A helix-borne methionine sits at the heart of this site on a bacterial DUF3303 domain-containing protein, flanked by charged side chains and a neighbouring strand. The binder is a nanobody, numbered sequentially along its chain, as is the target. Every structure and outcome here is computed, and no binding was measured.

Target: MRKIKLLWDFRGEDAKETAKHHTIHLKEFAQIENLSFHEIDIQEKNPMLFSAFITIDEKDMKTFRDALKPHRGELAD

Starting nanobody: QLQLVESGGGLVQAGGSMRLSCAASRNTYFVGAGWHRQAPGKQRELVAKITYRKIDYADSVKGRFTISRDNTKNTVYLQMNSLKVEDTAVYYCAALEFIKGILYWGQGTQVTVSS

Computed backbone of the complex, before any changes:
Amino acid sequence: MRKIKLLWDFRGEDAKETAKHHTIHLKEFAQIENLSFHEIDIQEKNPMLFSAFITIDEKDMKTFRDALKPHRGELAD
Amino acid sequence: QLQLVESGGGLVQAGGSMRLSCAASRNTYFVGAGWHRQAPGKQRELVAKITYRKIDYADSVKGRFTISRDNTKNTVYLQMNSLKVEDTAVYYCAALEFIKGILYWGQGTQVTVSS
């Protein structure tokens, strides 16, 4: 099954901390909905641009997208 | 910045085979992808499409053409067998970006089937 990375992008001086707080929400959502994920973390493009992301199975993509409104999706692996 | 790039087109004799490839320039997730074709003077028509759960073919190509994808390379293929002169067209790759619903098109590759 394909893996999909869903991402939220944050800009500015607080980008890293905002991305970190978003990962807490992602973990809580997965717990509440009893859904599995492969990875939740942040990634840095530069000091002023961070993303929070969750990597999931493609079958769950609609559930995560509709509830969490990610900014973008990438094919993982 | 995101582009779909087709390759594999050209000239082939009737009864022959050809494989088209469509590679995305980035690893963007597409919920679906497909191939369309347009012969001179005709409307563009769907040839084949693939999503995570479904593959569909136009009746005119069933049993002769196969759509597939590489799950690791963000690439979609069209294997064309038993080619007919009527398959002569420009073939376009299309892919649907699911988060924002944006449909991307390639520039097209010419397939010419000679008798």

Initially, the binder's CDR1 follows the target strand, Asn27 pairing backbones with Leu75 and Tyr29 with Gly73. Binder Tyr29, Val31 and Phe98 surround target Met61, while Tyr52 meets target Glu58 and Ile99 lies against target Arg65, Pro70 and Arg72.

## Mutant 1

What do Thr28Phe in CDR1 and Phe98Tyr in CDR3 do to the starting design?

Result: The mutant is a far poorer predicted binder, with no reliable placement. Thr28 only grazed the strand, whereas Phe98 rested on target Met61, Lys62 and Arg65. Added bulk at 28 or a hydroxyl at 98 may fit badly.

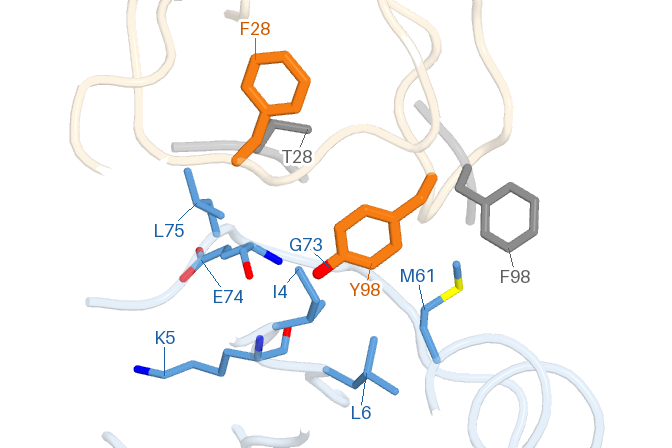
Phe98Tyr and Thr28Phe are overlaid on the earlier pose near target Met61 and Glu74, with old side chains gray, new ones orange and target residues blue. Only one of the repeated predictions is pictured each time, with dashes for its possible hydrogen bonds; a bond that most other predictions lack is treated as absent in the text.

## Mutant 2

How do Tyr29Leu in CDR1 and Phe98Trp fare?

Result: They are expected to hurt greatly, and no dependable pose emerges. Leucine cannot reproduce Tyr29's hydrogen bond to target Glu58, and tryptophan may crowd target Met61. The starting design stays.

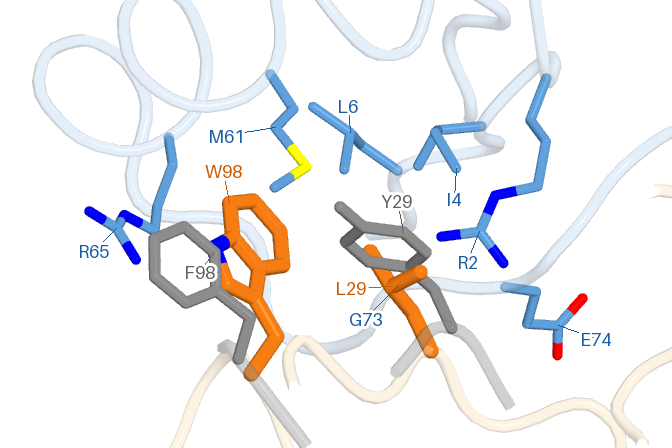
Tyr29Leu and Phe98Trp appear near target Ile4, Met61 and Arg65.

## Mutant 3

What follows from Thr51Asp and Arg53Gly in CDR2, with Glu97Asp in CDR3?

Result: The mutant comes out ahead in the prediction, and all three replacements carry forward. None of these positions steadily touches the target before or after, and Phe98 loses contact with target Lys62, so the contacts leave the gain unexplained.

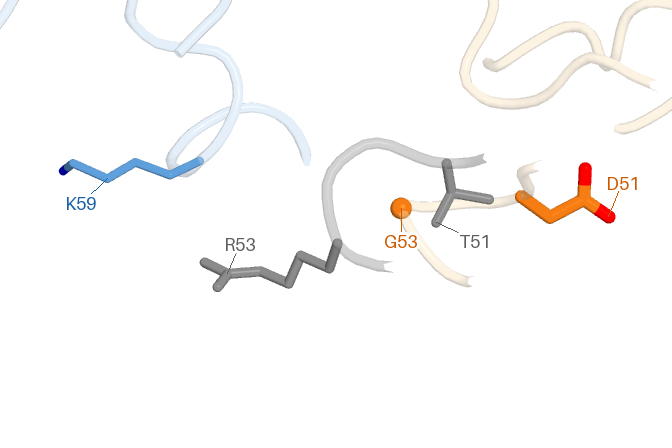
Arg53Gly and Thr51Asp appear with target Lys59.

## Mutant 4

What about Arg26Gln and Val31Pro, both in CDR1?

Result: This is expected to be a stronger binder and becomes the best design so far. Position 26 makes no lasting contact either way. Proline settles against target Met61, which valine by now only brushed, while Tyr52 gains contact with Met61 and Ile99 with target His71. Proline's rigid, nonpolar ring may steady the loop against the methionine, though its effect is not isolated.

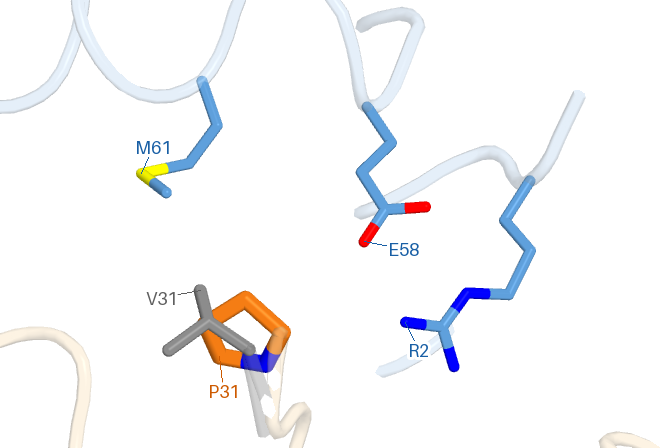
Val31Pro is shown with target Arg2, Glu58 and Met61.

## Mutant 5

How do Lys54Arg in CDR2 and Ile102Thr in CDR3 compare?

Result: Predicted binding is about level, and neither is kept. Both positions lack steady target contacts, with old or new side chains.

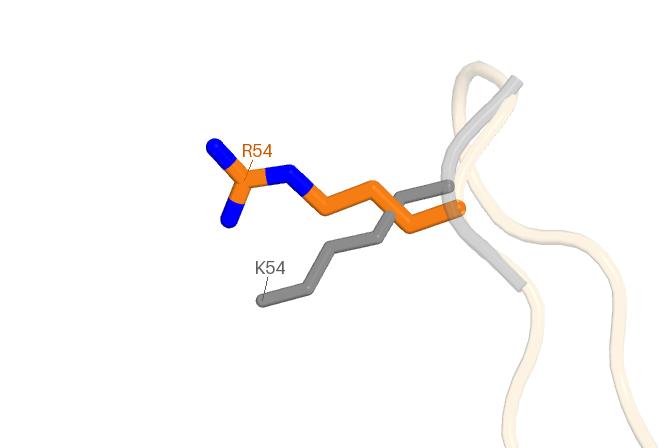
Lys54Arg has no target residue near enough to draw.

## Mutant 6

What happens with Pro31Ala in CDR1 and Tyr52His in CDR2?

Result: The pair comes out behind in the prediction. Alanine gives up target Met61 and merely grazes Arg2, while histidine trades target Met61 and Lys62 for Glu58. Binder Ile99 gains contacts as Tyr29 and Phe98 shed some, suggesting a less favorable fit overall.

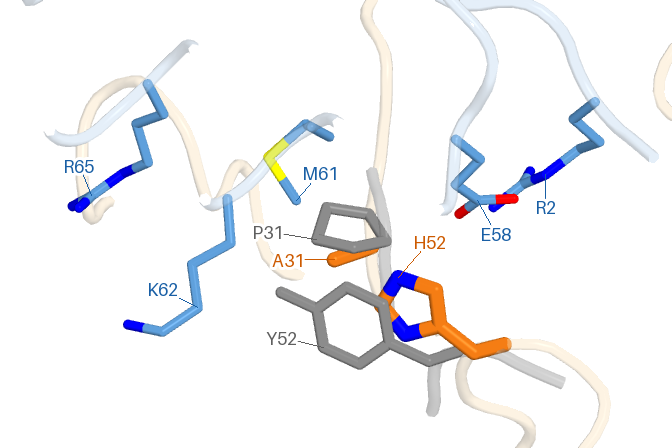
Tyr52His and Pro31Ala appear with target Glu58, Met61 and Lys62.

## Mutant 7

Do Thr28Val and Pro31Ala, with Ile99Gly in CDR3, help or hurt?

Result: They are expected to hurt badly, leaving the pose uncertain. Thr28 barely reached the target, but Pro31 covered target Met61 and Ile99 lay along target Pro70, His71 and Arg72. Shrinking both probably removes useful nonpolar surface.

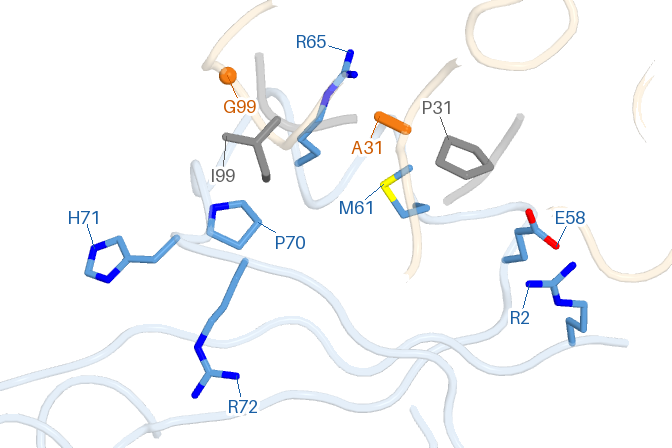
Ile99Gly and Pro31Ala appear with target Met61, Pro70 and Arg72.

## Mutant 8

What is the effect of two aspartates, Phe30Asp in CDR1 and Tyr52Asp?

Result: This is a much poorer predicted binder. Position 30 loses its backbone hydrogen bond to target Arg2, position 52 disengages, and Pro31 leaves target Met61. Short, charged side chains may be poor substitutes for one or both rings.

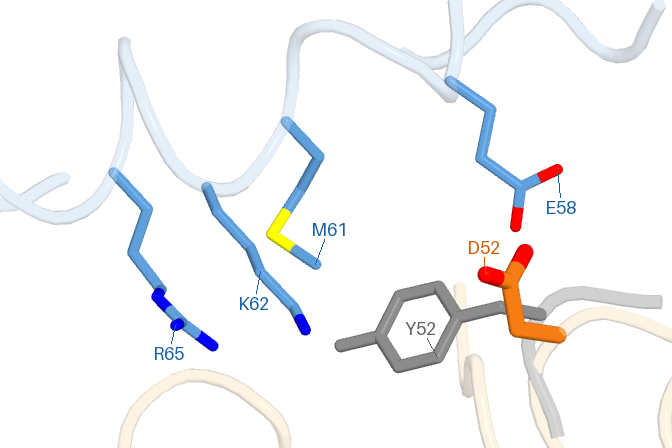
Tyr52Asp is shown with target Glu58, Met61 and Lys62.

## Mutant 9

And two glutamates, Thr28Glu and Tyr52Glu?

Result: The prediction is essentially unchanged, and neither is adopted. Glu28 skims the strand much as threonine did, and Glu52 only brushes target Glu58, Met61 and Lys62. Tyrosine's closer packing at 52 therefore seems dispensable.

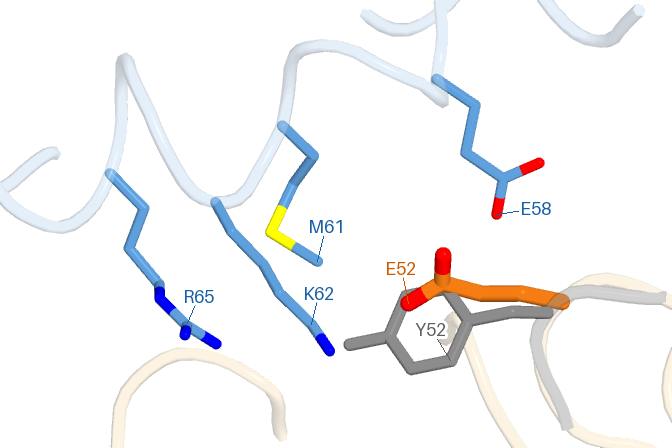
Tyr52Glu is shown with target Glu58, Met61 and Lys62.

## Mutant 10

How does the design respond to Asn27Ile in CDR1, Tyr29His and Phe98Trp?

Result: It falls far behind in the prediction and cannot be placed reliably. Isoleucine lacks the amide with which Asn27 bonded to target Leu75's backbone. The other replacements reshape both rings beside target Met61, so any of the three could contribute.

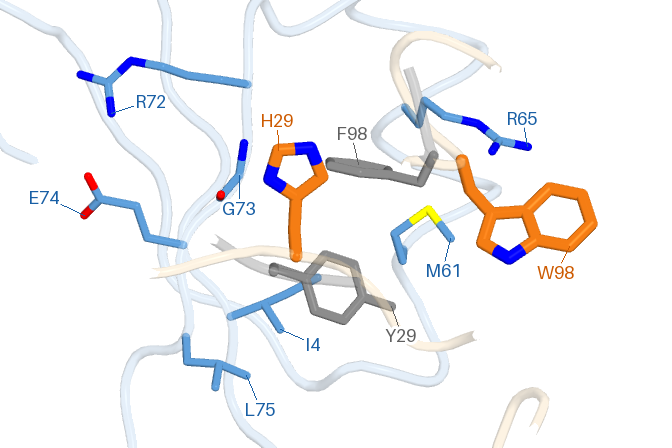
Phe98Trp and Tyr29His are overlaid on the earlier pose near target Met61 and Gly73.

## Mutant 11

What do two leucines, Tyr29Leu and Phe98Leu, bring?

Result: A far weaker binder is expected, with no trustworthy pose. Both original rings reached from target Met61 on the helix to Gly73 on the strand. Leucine is hydrophobic but may lack the breadth to bridge them.

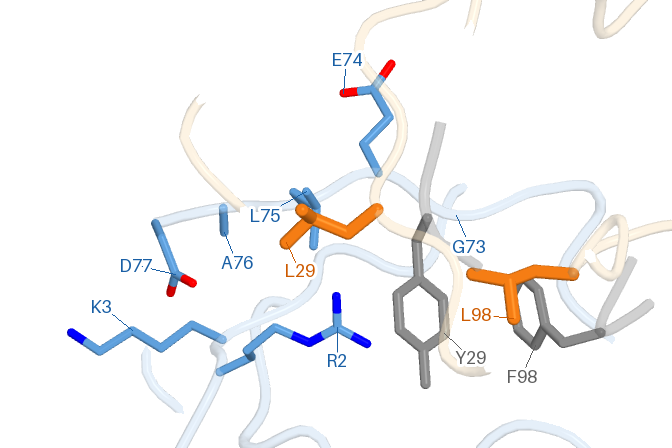
Tyr29Leu and Phe98Leu are overlaid on the earlier pose near target Gly73, Glu74 and Leu75.

## Mutant 12

Where do Phe30Gln and Pro31Glu lead?

Result: The mutant comes out far behind in the prediction. The nanobody adopts a different pose, losing the backbone bond to target Arg2 and the proline's packing on target Met61. These polar replacements may alter CDR1's shape.

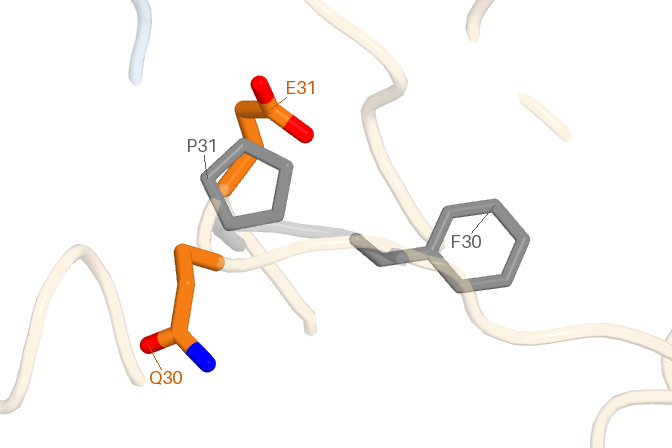
Pro31Glu and Phe30Gln appear with the old binder overlaid on the new pose and no target residue near enough to draw.

## Mutant 13

How do Asn27Trp and Phe98Glu perform?

Result: They are expected to hurt severely. Trp27 keeps the backbone pairing with target Leu75 but loses the side-chain hydrogen bond. Glu98 forms a salt bridge with target Arg65 while surrendering the ring's packing, including on target Leu6 and Met61. The charge pair apparently cannot repay these losses.

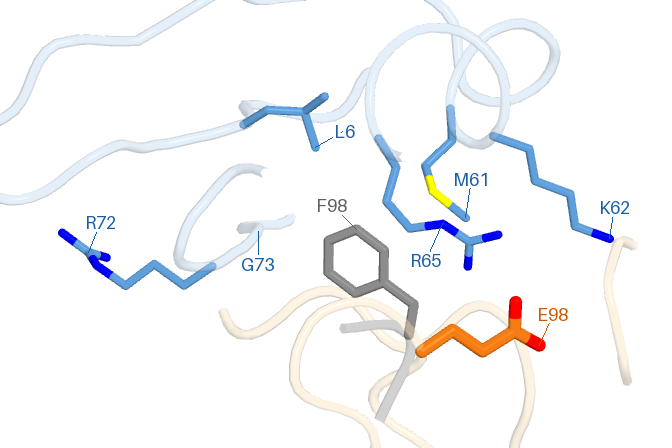
Phe98Glu is shown with target Leu6, Met61 and Arg65.

## Mutant 14

What comes of combining Pro31Gly, Tyr52Leu and Ile99Gly?

Result: This is a much poorer predicted binder, its placement unresolved. Pro31 and Tyr52 both touched target Met61, and Ile99 covered target Pro70 through Arg72. The glycines remove packing surface and may also loosen their loops.

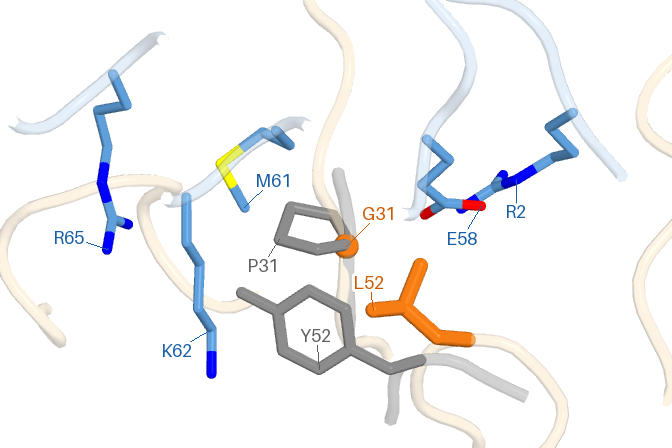
Tyr52Leu and Pro31Gly are overlaid on the earlier pose near target Met61 and Lys62.

## Mutant 15

What happens with Tyr52Arg and Ile102Thr?

Result: The mutant is a better predicted binder and becomes the best design so far. Arg52 exchanges packing on target Met61 and Lys62 for Glu58, while position 102 still makes no steady contact. Attraction to the glutamate may outweigh repulsion from nearby Lys62, although neither replacement is tested alone.

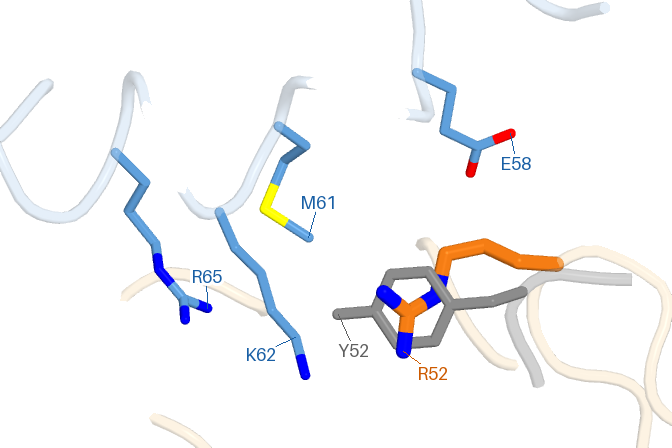
Tyr52Arg is shown with target Glu58, Met61 and Lys62.

## Mutant 16

How do the CDR3 neighbours Phe98Asn and Ile99Lys fare?

Result: They come out far behind in the prediction, without a credible pose. Polar groups replace the hydrophobic pair covering target Leu6, Met61 and Pro70, and target Arg65 and Arg72 may repel the lysine.

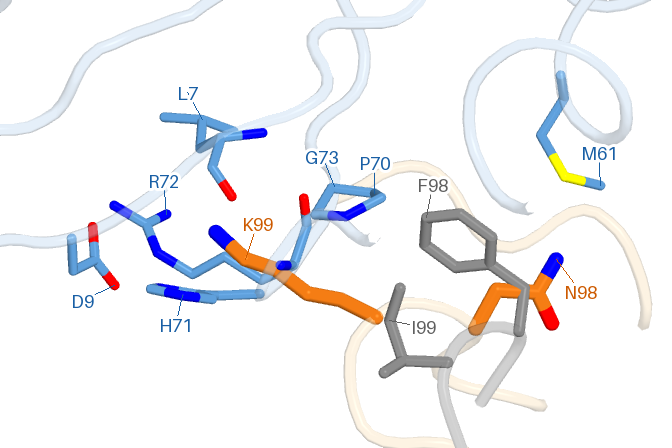
Phe98Asn and Ile99Lys are overlaid on the earlier pose near target Met61, Pro70 and Arg72.

## Mutant 17

Do Tyr29Lys and Ile99Arg help or hurt?

Result: They are expected to hurt sharply, and the pose is uncertain. Lysine removes the ring that lay on target Ile4 and Met61. Both replacements also put positive charge where their predecessors touched target arginines, Arg2 and Arg72 respectively, which is probably unfavorable.

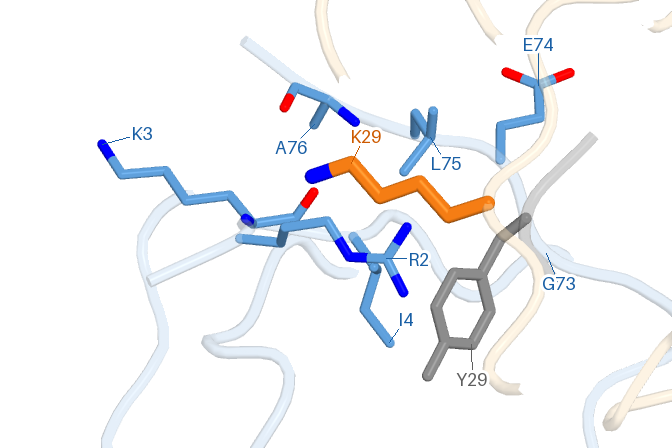
Tyr29Lys is overlaid on the earlier pose near target Arg2, Ile4 and Glu74.

## Mutant 18

What about Tyr29Met, Arg52Tyr and Ile99Phe?

Result: A much weaker binder is expected, with no reliable placement. Methionine cannot supply Tyr29's hydroxyl to target Glu58, and the reversion at 52 removes the positive charge beside it. Phenylalanine may also fit target Pro70 less well than isoleucine.

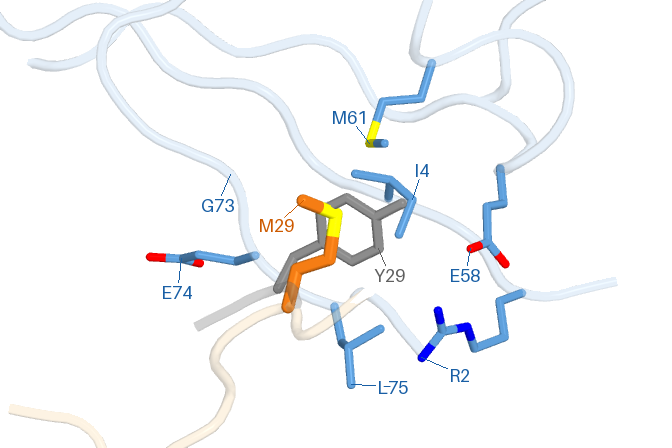
Tyr29Met is shown with target Ile4, Glu58 and Met61.

## Mutant 19

How do Asn27Val, Phe98Asp and Ile99Trp compare?

Result: They make a far poorer predicted binder that lacks a convincing pose. Valine cannot make Asn27's side-chain bond to target Leu75, aspartate probably suits nonpolar target Leu6 and Met61 badly, and tryptophan may crowd target Pro70.

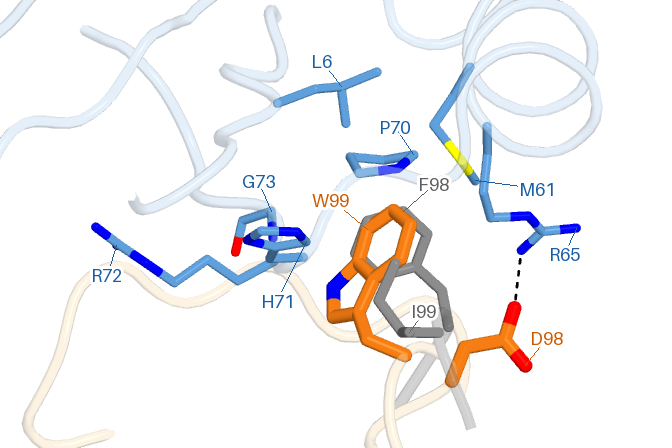
Ile99Trp and Phe98Asp appear with target Met61, Arg65 and Pro70.

## What the predictions favor

Mutant 15 is the best overall, a far better predicted binder than the start, with a confidently modelled interface. It carries Arg26Gln, Val31Pro, Thr51Asp, Tyr52Arg, Arg53Gly, Glu97Asp and Ile102Thr.

Final nanobody: QLQLVESGGGLVQAGGSMRLSCAASQNTYFPGAGWHRQAPGKQRELVAKIDRGKIDYADSVKGRFTISRDNTKNTVYLQMNSLKVEDTAVYYCAALDFIKGTLYWGQGTQVTVSS

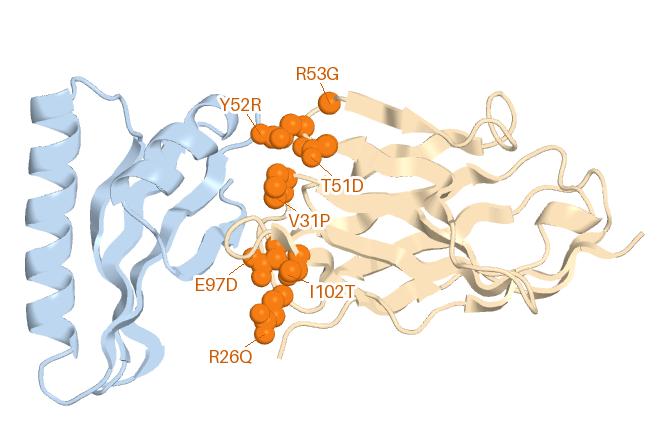
The final complex shows the target in pale blue, the binder in pale orange and side chains that differ from the start as orange spheres.

The predictions favor two aromatic binder residues bridging the target's helix and strand: Tyr29, which also hydrogen bonds to target Glu58, and Phe98. Around them, they favor Asn27's amide at target Leu75, Phe30 with its backbone bonded to target Arg2, compact Pro31 against target Met61, and branched, nonpolar Ile99 beside target Pro70. Position 52 is more tolerant, with arginine near target Glu58 in the best combination.

Because replacements always come in groups, these individual preferences are inferences. The predictions disfavor combinations that resize the rings at 29 and 98, trim 31 or 99 to a minimal side chain, or put charge at 29, 30, 31, 98 or 99, even when a salt bridge forms.